Mutations in a nanobody directed at bacterial phosphoribosylglycinamide formyltransferase

A phenylalanine near the end of a helix marked the site on the target, bacterial phosphoribosylglycinamide formyltransferase, an enzyme of purine synthesis. Small nonpolar residues lay beside it, and nearby loops presented an aspartate and an arginine. The binder was a 118-residue nanobody. All structures and binding outcomes described here were predicted by computer, and none was measured.

Target sequence: MVSGTGSNLRALLEAHDDPAYGARVVGVVSDRPGIRALEIAREAGIPTAVVALRDFEDRAAWDRATAEAVGVFAPDLVVLAGFMKLFGPDFLARWGGRIVNTHPALLPSFPGAHGVRDALAYGVKVSGCTVIVVDEGVDSGPIVAQVAVPVEADDDEESLHERIKLVERALLVDVVGRIAREGMTVDGRQVRLG

Starting nanobody: QVQLVESGGGLVQAGGSLRLSCAASGSTFGIKTMGWYRQAPGKQRDFLAVINTELRAIYADSVKGRFTISRDNAKNTAYLQMNSLKVEDTAVYYCAARGGRLGGPDYWGQGTQVTVSS

Numbering ran sequentially along each chain, with no antibody scheme applied. Residues belong to the nanobody unless assigned to the target. At the start, Thr33, Val50 and Ile58 surrounded target Phe73, while Arg98 hydrogen-bonded to the backbone of target Phe73 and Ala74. Each mutant was made from, and compared with, the best design so far, called the template.

With Lys32Gly + Arg98Gln, predicted affinity fell steeply, and no reliable bound arrangement emerged. Lys32 in CDR1 had rested on target Ala74 and formed a salt bridge with target Asp76. Arg98 in CDR3 had lain against target Val26 while making its backbone hydrogen bonds. Glycine has no side chain and glutamine is shorter and neutral, so either could have removed an anchor.

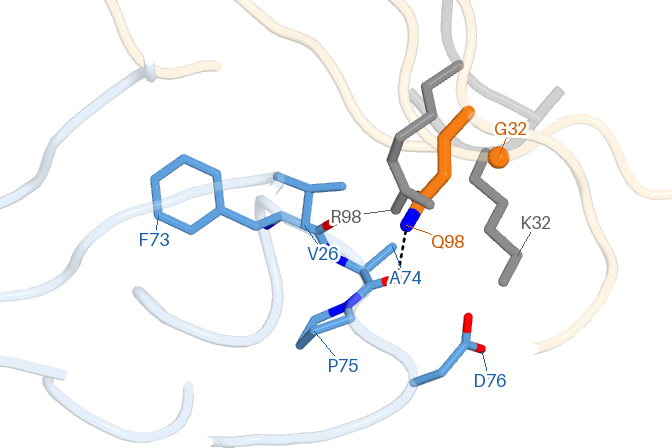
Lys32Gly + Arg98Gln near target Val26, Phe73, Ala74 and Asp76, with old side chains gray, new ones orange and target residues blue. Only one of the repeated predictions is pictured each time, with dashes for its possible hydrogen bonds; a bond that most other predictions lack is treated as absent in the text.

Leu55Gly + Gly99Glu was computed to be highly unfavorable and could not be placed with confidence. Neither Leu55 in CDR2 nor Gly99 in CDR3 had touched the target consistently, so lost contacts did not explain the result. Altered loop conformations were one possibility.

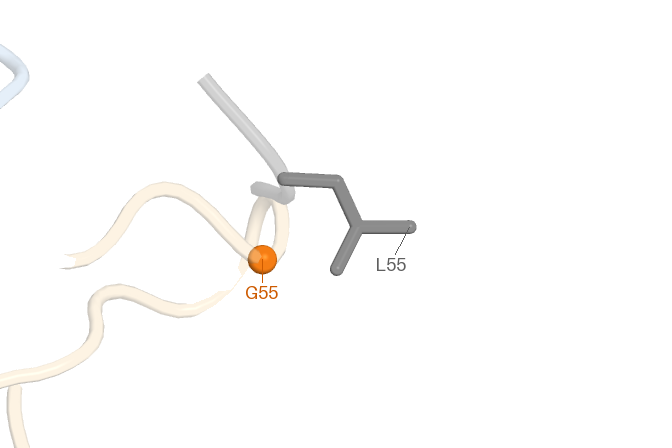
Leu55Gly, with no target residue near enough to be drawn.

Ile58Trp + Gly103Leu brought a large fall in predicted affinity and left the binding mode uncertain. Ile58 in CDR2 had nestled among target Ala49, Ala69, Val72 and Phe73, and Gly103 in CDR3 had shared a backbone hydrogen bond with target Gly22. Both replacements added bulk at close contacts, and either may have been hard to accommodate.

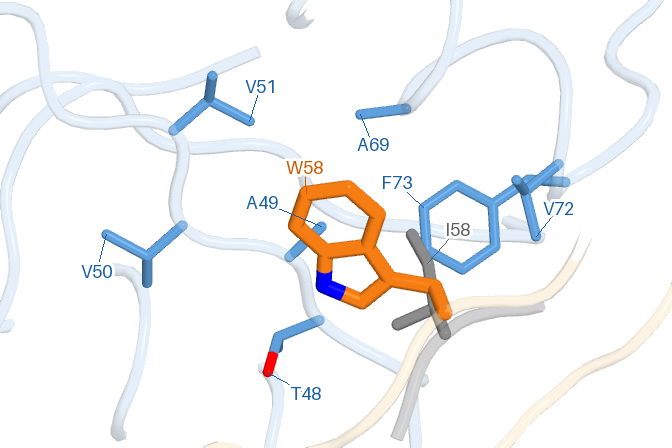
Ile58Trp among target Ala49, Ala69, Val72 and Phe73.

For Asn52Ser + Gly103His, predicted affinity fell. Serine in CDR2 still touched target Val72 but lacked the hydrogen bond from Asn52 to the backbone of target Gly71, perhaps because it was too short. His103 kept the backbone bond to target Gly22. The visible loss was thus at position 52, although a cost from histidine could not be excluded.

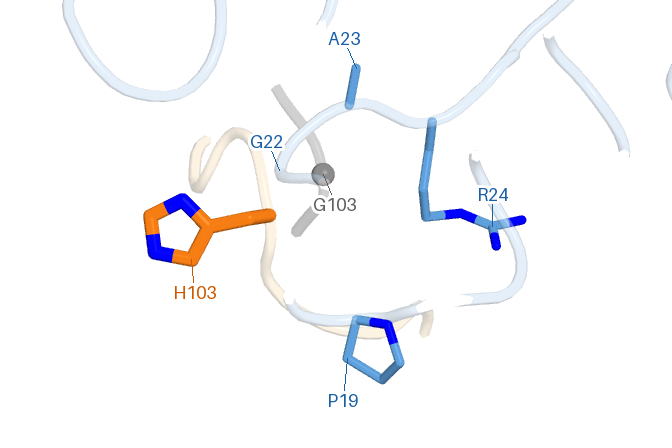
Gly103His beside target Gly22, Ala23 and Arg24.

Thr33Val + Asn52Leu + Glu54Tyr + Gly103Glu was computed to be strongly unfavorable, with no dependable model of the complex. Leucine could not reproduce the side-chain hydrogen bond to target Gly71, nor tyrosine the salt bridge between Glu54 and target Arg94. The mutant also removed a hydroxyl beside target Phe73 and put a charge near target Gly22. These effects could not be separated.

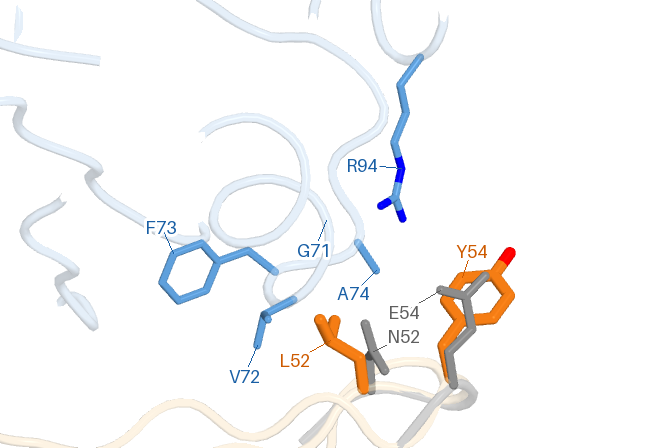
Asn52Leu and Glu54Tyr laid onto the template's pose, near target Gly71, Val72, Phe73 and Arg94.

Asn52Ala + Gly104Asp sharply lowered predicted affinity, and the nanobody's position became uncertain. Alanine lacked the amide that had reached target Gly71. Gly104 had only grazed target Arg24, and although aspartate might have paired with that residue, it may also have restricted the CDR3 backbone.

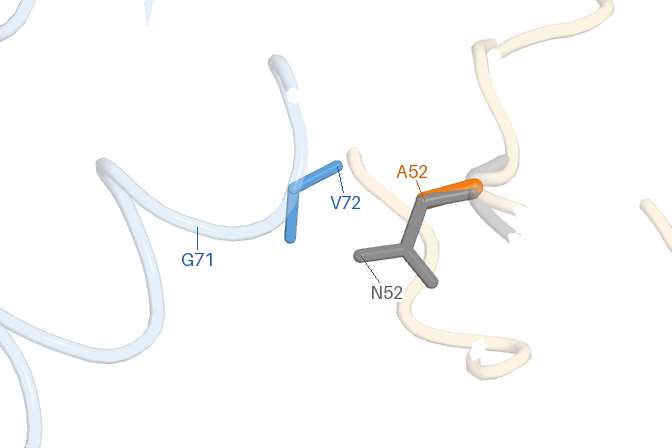
Asn52Ala laid onto the template's pose, beside target Gly71 and Val72.

Val50Glu + Gly100Leu + Arg101Asp + Leu102Val was also computed to be very unfavorable and gave no credible complex. In the template, Val50 lay against target Phe73, Arg101 brushed target Asp76, Leu102 rested on target Ala180, and Gly100 made no steady contact. One new carboxylate beside an aromatic ring and another near an aspartate were plausible liabilities.

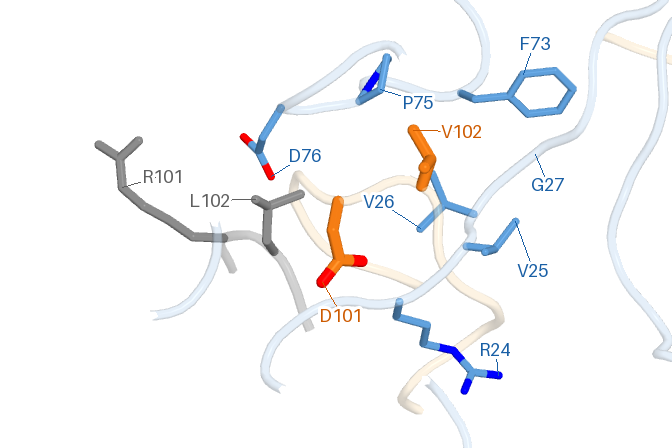
Arg101Asp and Leu102Val laid onto the template's pose, near target Arg24, Val26 and Asp76.

Predicted affinity fell with Ile58Leu + Arg101His + Leu102Val + Gly103Leu. Leu58 retained the nonpolar neighbors of isoleucine, but the CDR3 contacts shifted. His101 lost touch with the target, Val102 moved from target Ala180 to target Gly22 and Ala23, and Leu103 leaned on target Gly22 without the earlier hydrogen bond. Arg98 also came close to target Arg24, a potentially repulsive pairing.

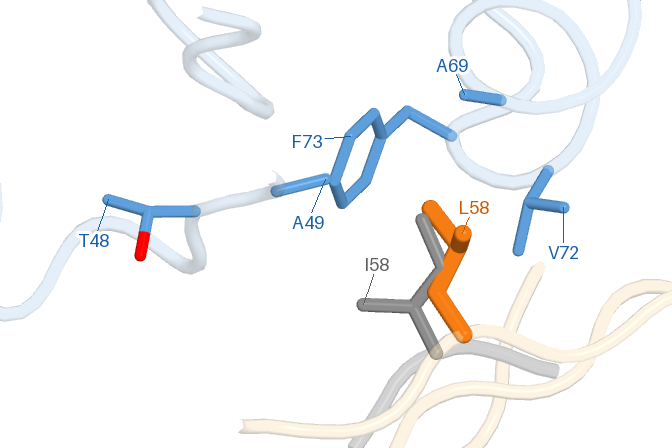
Ile58Leu among target Ala49, Ala69, Val72 and Phe73.

With Arg56Ser + Leu102Asn, predicted affinity rose, and this mutant became the template. Ser56 in CDR2 gave up a salt bridge to target Glu68 and only skimmed target Val72. Asn102 stayed against target Ala180 and hydrogen-bonded to its backbone, while its own backbone bonded to target Asp76 and the backbone of target Arg24. This network may have outweighed the lost ion pair, although neither mutation was tested alone.

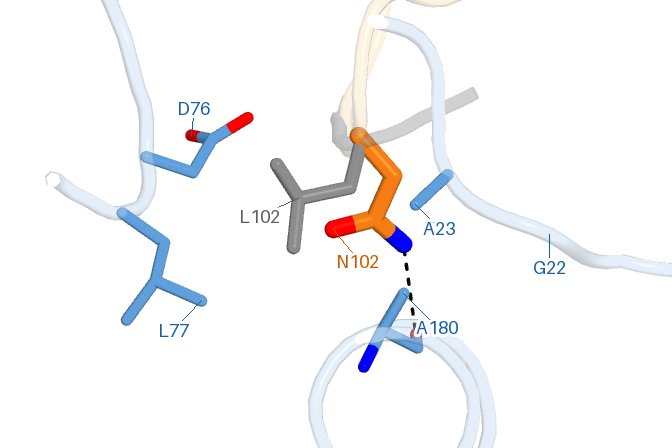
Leu102Asn near target Gly22, Ala23, Asp76, Leu77 and Ala180.

Ala57Arg + Ile58Ala + Gly103Leu + Gly104Ala caused a steep fall in predicted affinity, with no trustworthy placement. Alanine at 58 probably left the nonpolar patch around target Phe73 underfilled. The other mutations enlarged residues that had made only glancing contacts, Ala57 with target Val72 and both glycines near target Arg24, and crowding may have contributed.

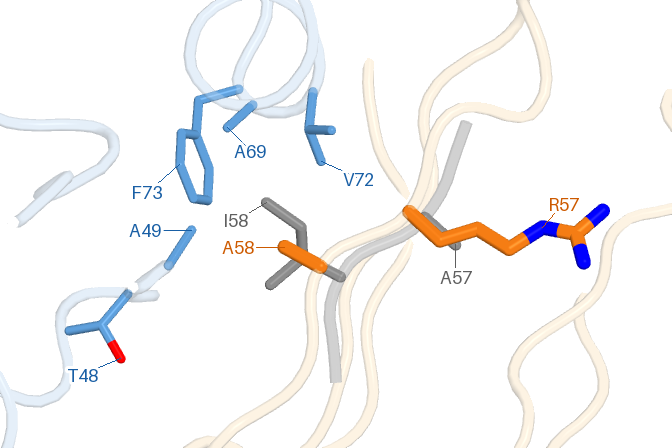
Ala57Arg and Ile58Ala near target Ala49, Ala69, Val72 and Phe73.

Ala57Thr + Arg101Pro + Asn102Ser + Gly103Ser was computed to be unfavorable. Thr57 and Pro101 kept the faint contacts of their predecessors, while Ser103 made no lasting one. Ser102 only brushed target Gly22, Asp76 and Ala180, without the hydrogen bonds of Asn102. The loss of that attachment was the most evident explanation.

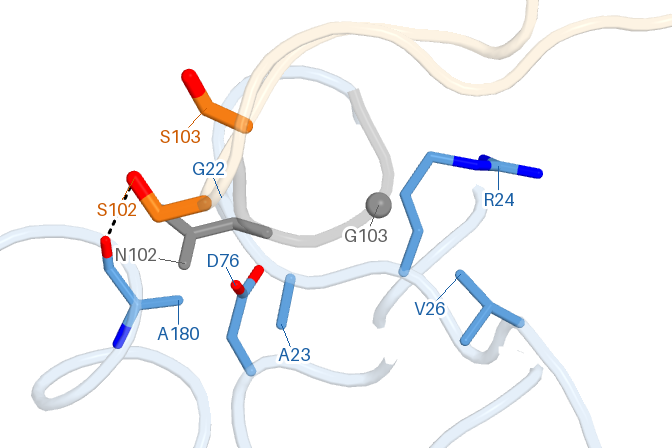
Asn102Ser and Gly103Ser near target Gly22, Arg24, Asp76 and Ala180.

Arg98Trp alone lowered predicted affinity greatly and left no well-defined complex. Arginine had combined a long flexible chain against target Val26 with hydrogen bonds to the backbone of target Phe73 and Ala74. A rigid indole presumably could not do both. Together with the earlier glutamine mutant, this suggested a need for both the reach and the donor groups of arginine.

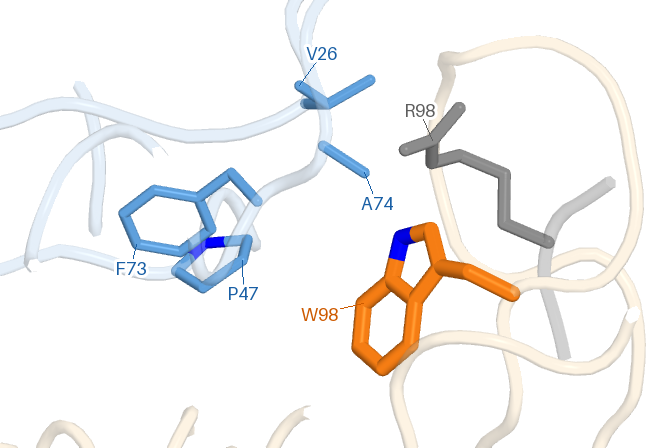
Arg98Trp near target Val26, Pro47, Phe73 and Ala74.

After Ser56Gly, predicted affinity fell. Position 56 still skimmed target Val72, Leu55 settled against target Gly71 and Val72, and Asn52 gained a hydrogen bond to the target Val72 backbone. In CDR3, however, Asn102 lost its backbone bond to target Arg24. A more flexible CDR2 may have shifted the nanobody at the expense of that distant contact.

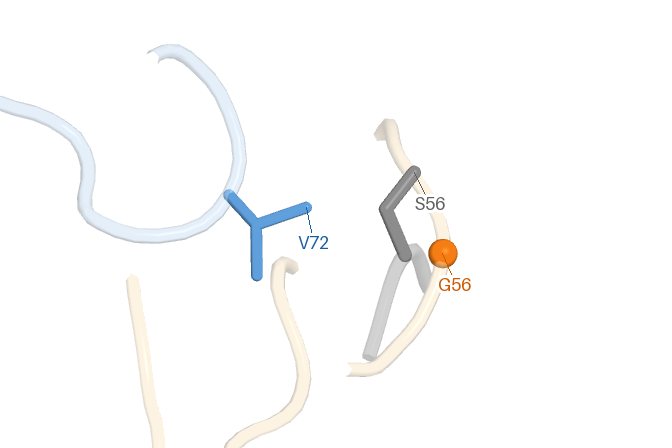
Ser56Gly beside target Val72.

Val50Ile + Glu54Asp + Ser56Ile + Asp106Gln left predicted affinity essentially unchanged, and the template was kept. Ile50 remained against target Phe73, and Ile56 made new contact with target Glu68 and Val72. The salt bridges from Glu54 to target Arg94 and from Asp106 to target Arg24 disappeared. Either the added packing offset them or they had contributed little.

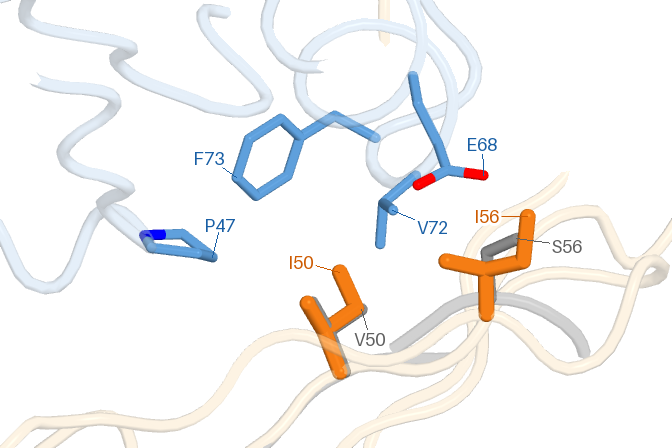
Val50Ile and Ser56Ile near target Pro47, Glu68, Val72 and Phe73.

Lys32Arg was computed to be favorable and was carried forward. Arginine preserved the contact with target Ala74 and the salt bridge to target Asp76, and added a hydrogen bond to the target Ala74 backbone. Its broad guanidinium group probably served both partners more readily than the single amine of lysine.

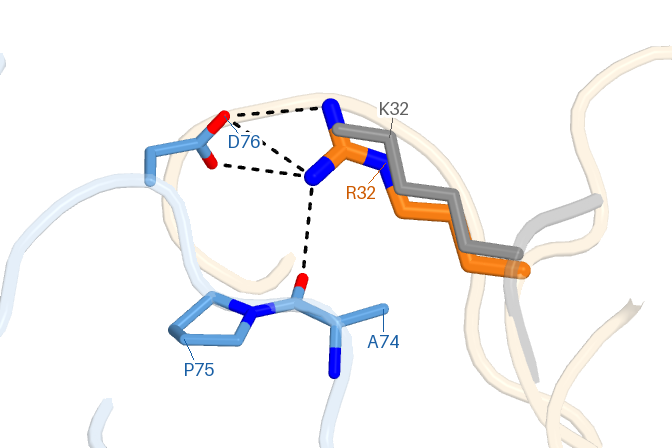
Lys32Arg beside target Ala74, Pro75 and Asp76.

Predicted affinity dropped markedly for Ser56Thr + Arg101Trp, whose bound position was unresolved. The original residues had only lightly touched target Val72 and Asp76, respectively. Since isoleucine had been accommodated at 56, suspicion fell mainly on tryptophan, which replaced a positive charge near the aspartate with a bulky ring.

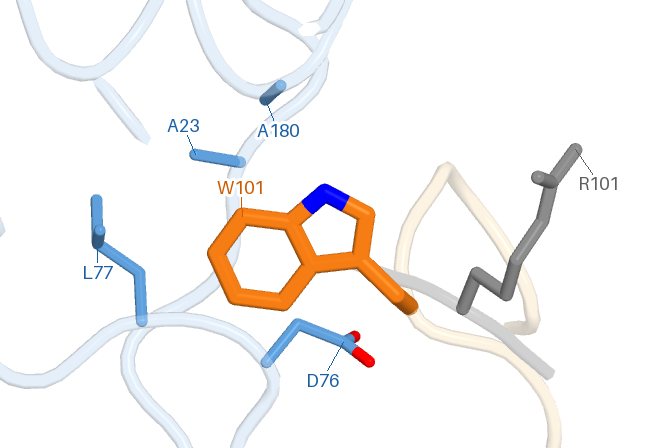
Arg101Trp near target Ala23, Asp76, Leu77 and Ala180.

Gly103Leu on its own was computed to be highly unfavorable. Glycine had grazed target Arg24, Val26 and Asp76, whereas leucine found no steady partner. Arg101 gained a hydrogen bond to the target Ala180 backbone, but Asn102 lost its hold on that residue and its backbone bond to target Arg24. Glycine therefore seemed to let the loop seat its neighbor. Every Ile58 mutant had also carried Gly103Leu, so those losses could not be assigned to position 58.

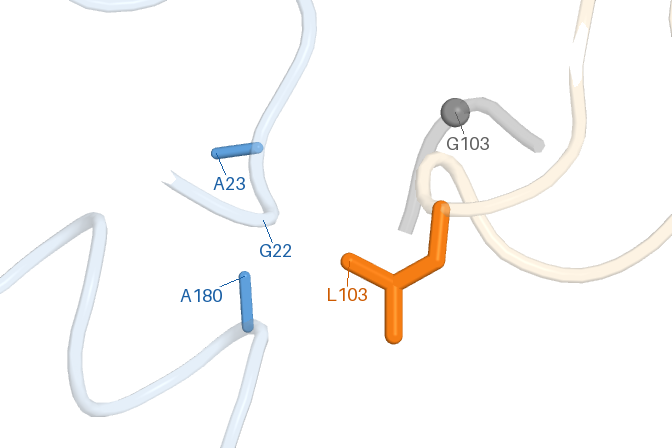
Gly103Leu near target Gly22, Ala23 and Ala180, with the template laid onto the mutant's pose.

Phe29Ser + Gly99Val + Asn102Phe + Asp106Ile raised predicted affinity and was adopted. Phe102 kept the backbone hydrogen bonds to target Arg24 and Asp76. It lost the bond to target Ala180 but spread against target Ala23, Asp76, Leu77, Ile179 and Ala180, a largely nonpolar surface suited to an aromatic ring. Ile106 packed against target Arg24 in place of the salt bridge, and positions 29 and 99 remained without steady contacts. Arg101 now formed a salt bridge with target Asp76, while Arg32 lost its contacts with target Ala74. Phe102 was a plausible source of the gain but was not tested alone.

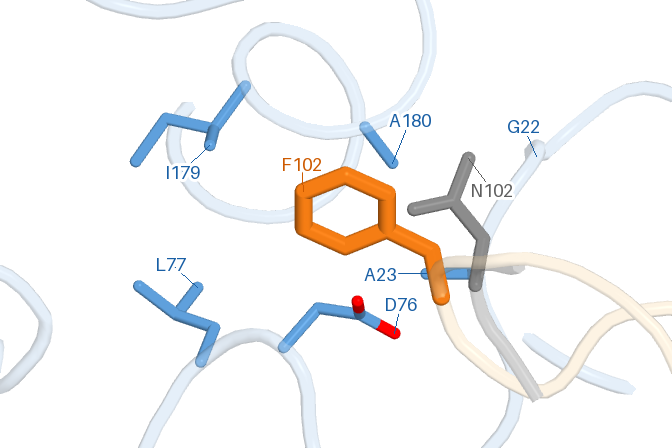
Asn102Phe among target Ala23, Asp76, Leu77, Ile179 and Ala180.

That mutant was the best design overall, with a confidently modelled interface and predicted affinity far above the start. It carried Phe29Ser + Lys32Arg + Arg56Ser + Gly99Val + Leu102Phe + Asp106Ile.

Final nanobody: QVQLVESGGGLVQAGGSLRLSCAASGSTSGIRTMGWYRQAPGKQRDFLAVINTELSAIYADSVKGRFTISRDNAKNTAYLQMNSLKVEDTAVYYCAARVGRFGGPIYWGQGTQVTVSS

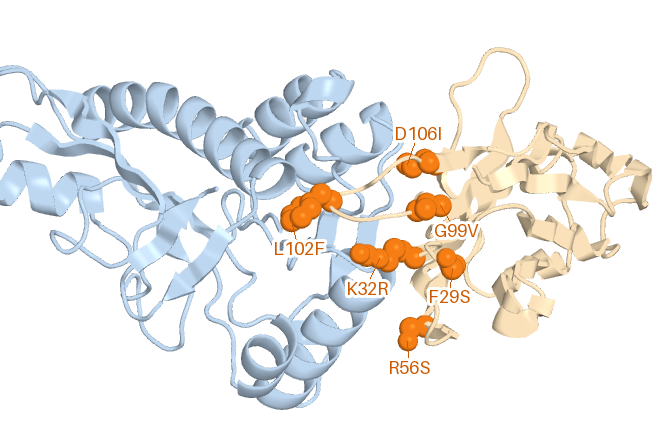
The final complex, with the target pale blue, the nanobody pale orange and side chains that differ from the start as orange spheres.

Overall, the predictions favored compact side chains around target Phe73: threonine at 33, valine or isoleucine at 50 and isoleucine at 58, with framework Phe47 against target Pro47. They favored hydrogen-bond donors facing the target backbone, most clearly Arg98 and, on evidence from combined mutations only, Asn52. Target Asp76 was best matched by arginines at 32 and 101. Position 102 did best as a phenylalanine covering the surface around target Leu77 and Ala180, with its backbone bonded to target Arg24 and Asp76 and with glycine retained at 103. Salt bridges from positions 54, 56 and 106 appeared replaceable. The predictions argued most directly against tryptophan at 98, leucine at 103 and glycine at 56, and more tentatively against replacing Asn52 or Arg101, or placing acidic side chains beside target Phe73 or Asp76.